Designing a minibinder against a Pseudonocardia SCP2 domain

A surface that mixes hydrophobic side chains with arginine and lysine poses an awkward problem: a binder has to cover the greasy parts without stranding the charges beside them. The site here, on an SCP2 domain-containing protein from Pseudonocardia, is such a surface.

Target sequence: MSGIPYLTQEWLDMSTAVMEPMPPCPGATFVMQCVMTQAPGGGDVVFHRVFDDGRLLRSVLAAHEAPDVVLWSTYDDSILHLTGGLPEKEAFRSGRIRPEGDVALLRTLTPLSRSAEYLAAVDEIARRTDFSAPSQHA

Starting minibinder, 89 residues: MEKYSLFAYFDKDDVTFHLYDKKKELLLIANWKDGKERGFKNYMYEESEEEKKLIEKFKEKAREAYEELKEEIEEMPEDDFDFYNVDVE

All structures and affinity calls here are computed, reflecting predicted interface quality with no experiment behind them. Each mutant is made from and compared with the best design so far, which I call the template.

The first mutant is N31T, in the binder's third strand, where asparagine only grazes target R93. It is expected to reduce affinity. Threonine finds no steady contact, and binder N85 loses its hydrogen bond to the backbone of target G101. The local contacts do little to explain this.

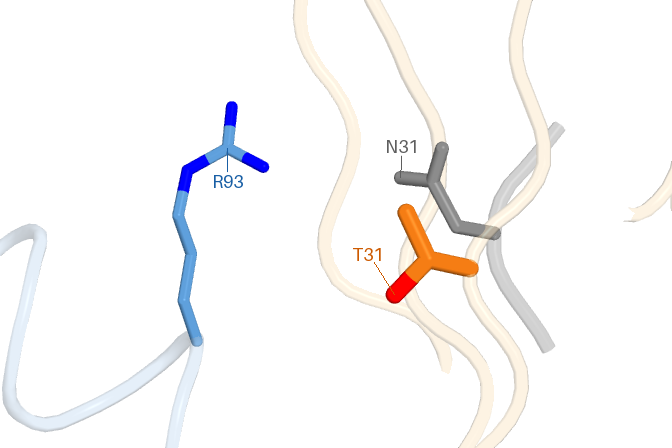
N31T beside target R93, with the old side chain in gray, the new one in orange and target residues in blue. In every panel, a dashed line is a polar contact in that particular model; the text follows the consensus of the predictions, so the two can differ.

F83N replaces a fifth-strand phenylalanine that rests against target F92, V103 and L106. Predicted affinity falls. The mutant cannot be placed reliably, probably because a small polar amide is a poor partner for three hydrophobic side chains.

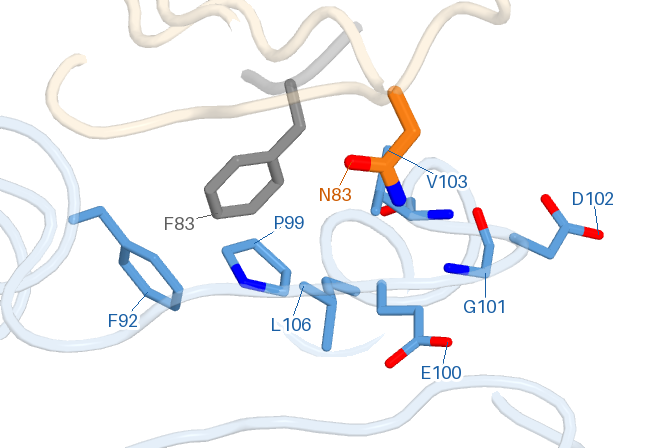
F83N laid onto the earlier design's pose, near target F92, V103 and L106.

D79S changes a loop aspartate whose backbone hydrogen bonds to target R114. This is expected to reduce affinity. Serine hardly reaches R114, and the bond from binder N85 to target G101 disappears. Aspartate may help position the loop, since a backbone contact could otherwise have survived.

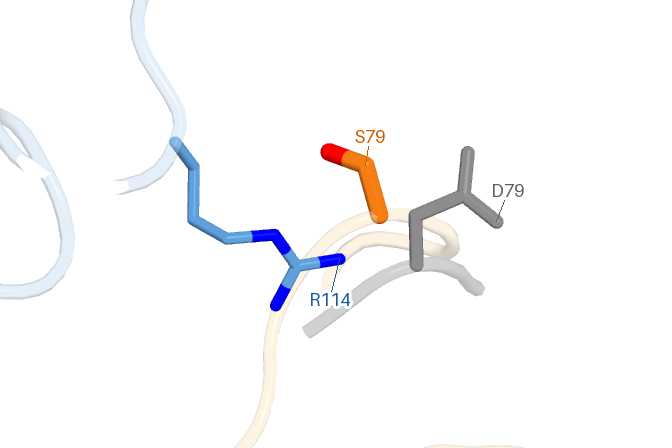
D79S beside target R114.

In the same loop, F81L replaces a ring lying against target E88 and T110. A large loss of affinity is expected. No dependable binding geometry emerges, so the cause is unclear, but hydrophobicity alone seems insufficient here.

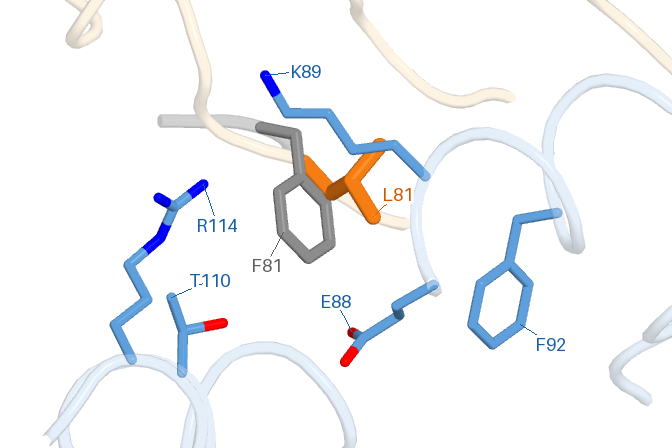
F81L with target E88, K89, F92, T110 and R114.

K24N and F83T come together. The binder's loop lysine lies against target W72 and forms a salt bridge with target E100, while binder F83 covers the hydrophobic cluster. The pair is expected to reduce affinity. N24 only brushes the target, T83 keeps just target V103, and binder N85 loses its contacts. Both replacements may be too short, though their effects cannot be separated.

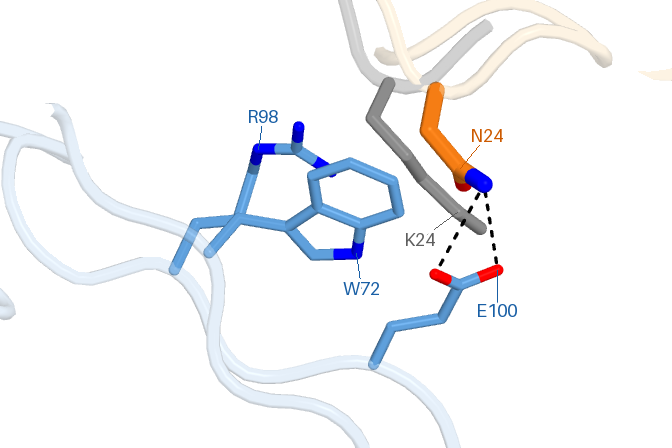
K24N near target W72, R98 and E100.

F81D puts an acid in place of the ring that meets target E88 and T110. Affinity is expected to stay about the same, and the template is kept. Aspartate touches target K89 and forms a salt bridge with target R114. Meanwhile binder D79 moves its backbone bond from R114 to K89, and binder D11 loses its salt bridge to K89. The gains and losses plausibly cancel.

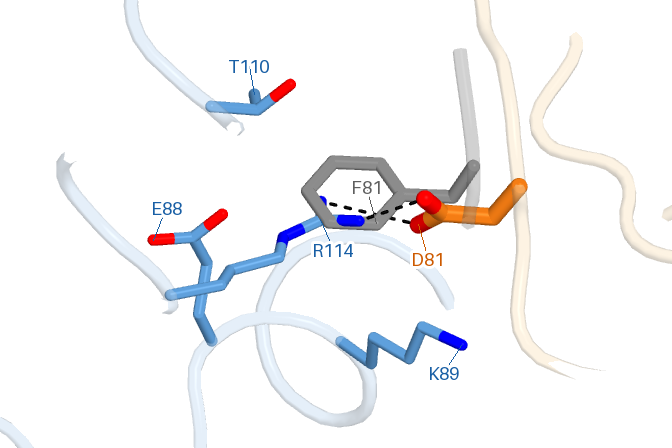
F81D among target E88, K89, T110 and R114.

F7L alters a first-strand residue that sits on target P99 and V103. The prediction is for weaker binding. The mutant has no trustworthy placement, and perhaps leucine cannot cover this patch as a broad ring does.

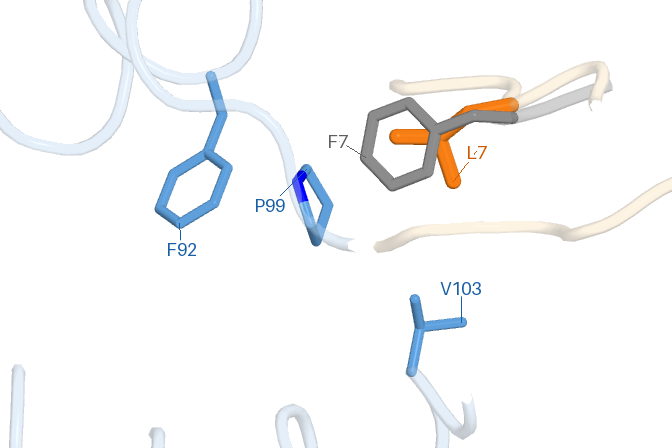
F7L near target F92, P99 and V103.

The next mutant combines Y9Q and D82E. The first-strand tyrosine spans target K89, F92 and R93, and the fifth-strand aspartate forms a salt bridge with target R107. Together the substitutions are expected to reduce affinity sharply. The bound arrangement becomes uncertain. Loss of the aromatic ring is a plausible cause, but neither change is tested alone.

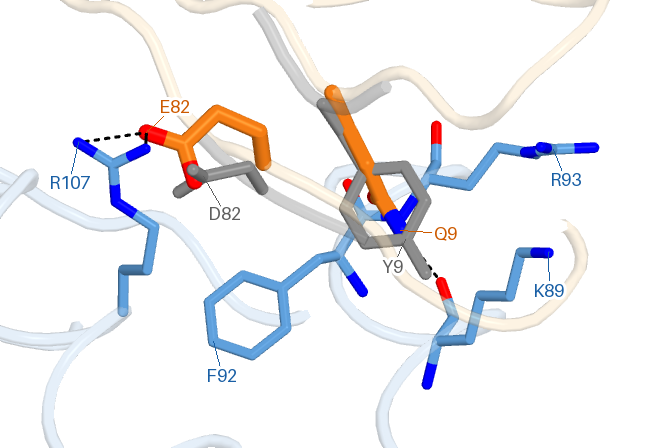
Y9Q and D82E with target K89, F92, R93 and R107.

T16V swaps a hydroxyl for a methyl on the second strand, where threonine leans on target R93. It is expected to enhance affinity, and the mutant becomes the template. Valine keeps that contact, although binder D11 loses its salt bridge to R93. A fully nonpolar side chain may better suit the hydrocarbon stretch of the arginine.

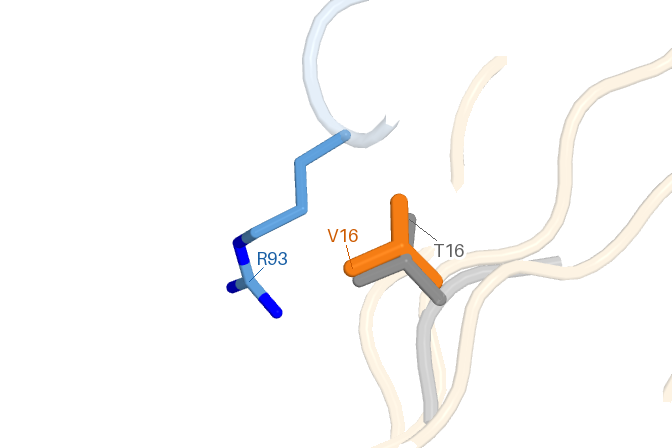
T16V beside target R93.

Along the same strand, H18Q replaces a histidine that hydrogen bonds to the backbone of target R93. Predicted affinity rises greatly, so Q18 joins V16 in the template. Glutamine bonds to the backbones of both target F92 and R93. Its flexible amide probably fits these fixed groups better than a rigid imidazole does.

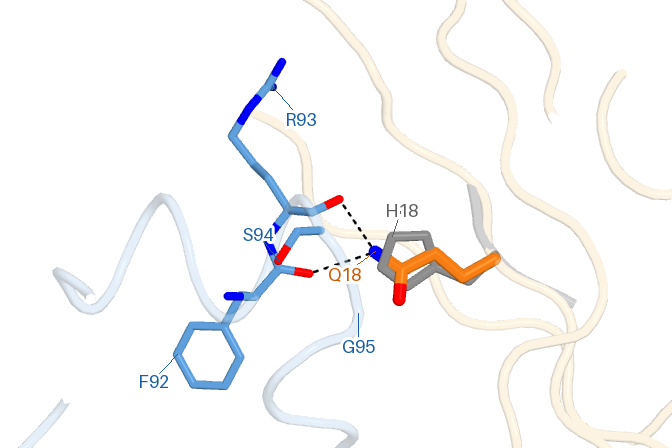
H18Q with target F92, R93, S94 and G95.

Y9F removes the hydroxyl from the ring spanning target K89, F92 and R93. This is expected to reduce affinity. Phenylalanine keeps the same partners, but binder F81 leaves target T110 for E88 and K89, and binder D11 also settles against K89. The hydroxyl may help set how the binder sits, although the ring's own contacts do not show why.

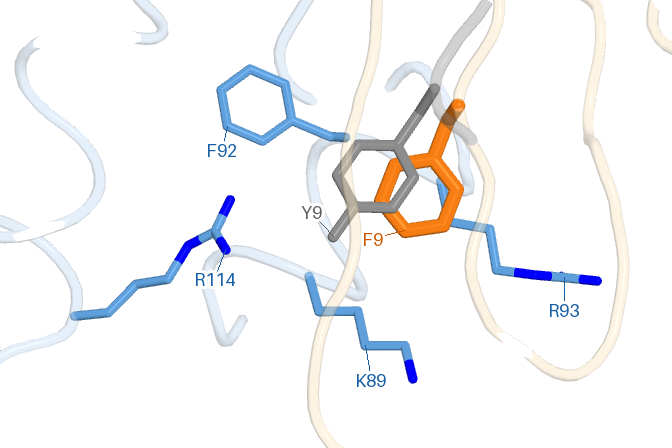
Y9F with target K89, F92, R93 and R114.

F7Q and D11W both alter the first strand, where phenylalanine now contacts target P99 and aspartate pairs with target K89. Much weaker binding is predicted. No reliable complex results. Removing both a hydrophobic contact and a salt bridge could account for that, with each substitution's share unknown.

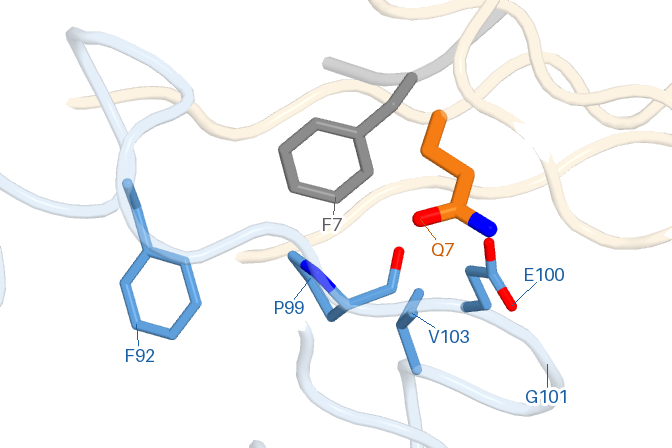
F7Q near target F92, P99 and V103.

D80N neutralizes a loop aspartate that, in this template, forms a salt bridge with target R107. It is expected to reduce affinity greatly. Asparagine only skims R107, while binder F81 comes off target T110 and binder N85 off target V103. Since the two side chains are nearly the same size, charge is the likely difference.

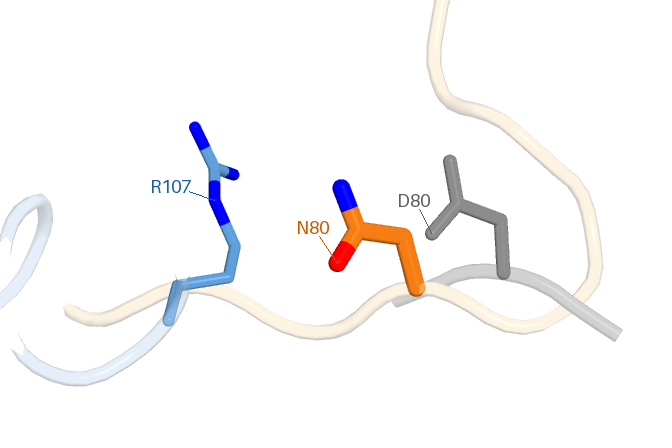
D80N beside target R107.

F81K replaces a residue that now lies against target R107, T110 and R114, with a backbone hydrogen bond to R107. Predicted affinity drops steeply. The mutant cannot be positioned with confidence. A positive charge between two arginines is probably unwelcome, though the earlier leucine result suggests charge is not the only constraint.

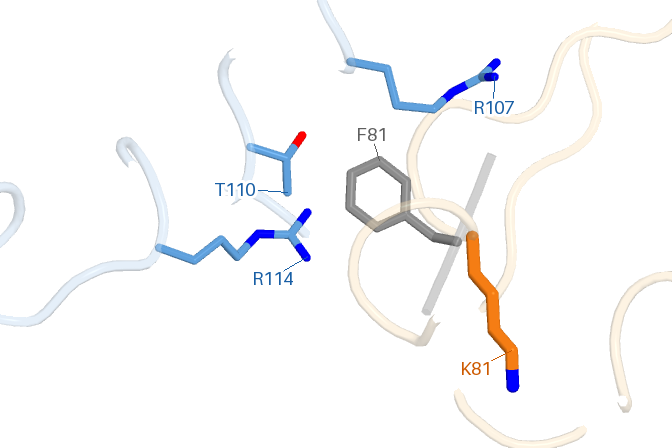
F81K with target R107, T110 and R114.

K24R exchanges the lysine that touches target W72, pairs with target E100 and now makes a backbone hydrogen bond to target R98. The substitution is expected to reduce affinity. Arginine retains W72 and E100 but loses the R98 bond, and binder N85 loses target G101 and V103. The bulkier tip may displace the loop despite carrying the same charge.

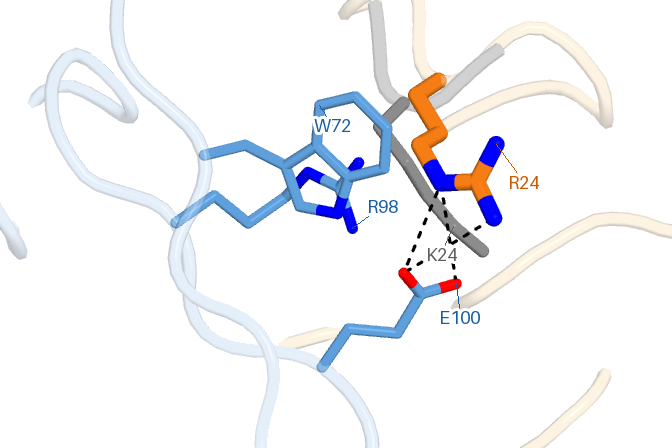
K24R near target W72, R98 and E100.

I29Y and F83A change a third-strand isoleucine touching target S94 and the ring on target F92, V103 and L106. The expected result is a large reduction in affinity. Both new residues make only glancing contacts, and binder F81 and N85 lose packing too. F83A is not isolated, but the result fits the other mutants lacking that ring.

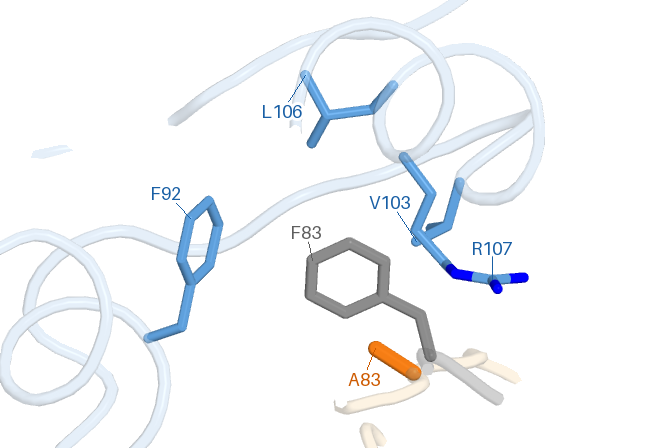
F83A with target F92, V103, L106 and R107.

D79W puts tryptophan at the loop position whose backbone bonds to target R114. It is expected to reduce affinity severely. Tryptophan scarcely meets target T110 and R114. Binder F83 gains target P99, but binder F81 loses T110 and binder N85 loses its bond to target G101. As with serine, removing the aspartate may unsettle the loop.

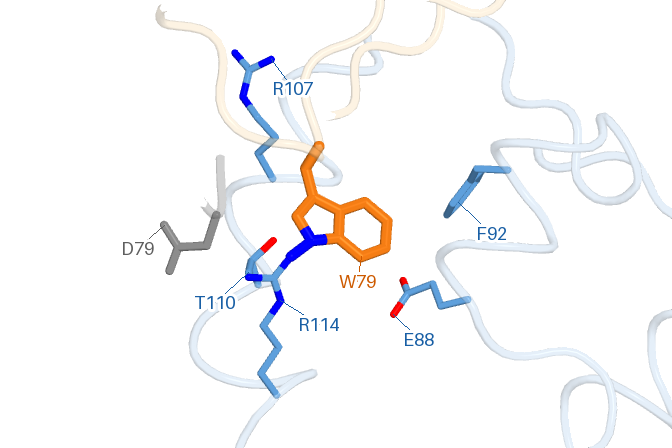
D79W with the old binder laid onto the new pose, near target R107, T110 and R114.

F81V and D82G change neighbors: the phenylalanine against target R107, T110 and R114, and the aspartate paired with R107. They are expected to enhance affinity greatly, and both enter the template. Valine keeps the backbone bond to R107 and the contact with T110, while glycine gives up the salt bridge. Elsewhere, binder F7 regains target V103 and binder Y20 reaches target P99. A compact residue beside a flexible glycine may let the sheet seat better, but neither substitution can be credited alone.

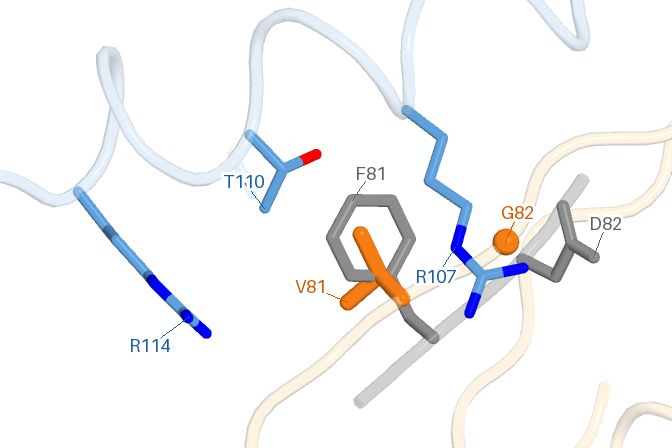
F81V and D82G with target R107, T110 and R114.

That mutant is the best design overall. It carries T16V, H18Q, F81V and D82G, has a confidently modelled interface, and is expected to bind far more strongly than the starting design.

Final sequence: MEKYSLFAYFDKDDVVFQLYDKKKELLLIANWKDGKERGFKNYMYEESEEEKKLIEKFKEKAREAYEELKEEIEEMPEDDVGFYNVDVE

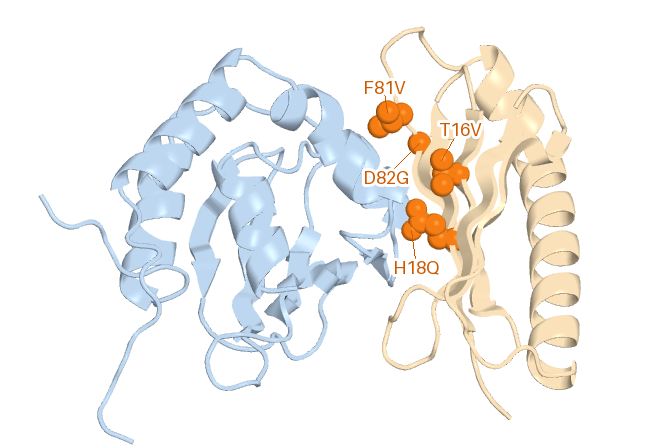
The whole final complex, with the target in pale blue, the binder in pale orange and side chains that differ from the start as orange spheres.

For this target, the predictions favor aromatic rings over the hydrophobic patch: binder F83 on target F92, V103 and L106, binder F7 on target P99 and V103, and binder Y9, hydroxyl included, across target K89, F92 and R93. Around target R93, they favor a small nonpolar side chain at binder position 16 and a glutamine at 18 that reaches the target backbone.

Around that core, the favored design matches charges. Binder D11 and D14 pair with target K89 and R93, binder E72 and D80 with target R107, and binder K24 with target E100, while binder D79 holds target R114 through a backbone bond. Not every salt bridge appears necessary, since valine and glycine together at binder positions 81 and 82 are preferred despite losing one.

The predictions argue against shrinking the rings at binder positions 7, 9 and 83, replacing the acids at 79 and 80, or putting leucine or lysine at 81. Even conservative substitutions such as Y9F, K24R and D80N are expected to cost affinity, so check what each one does across the whole interface.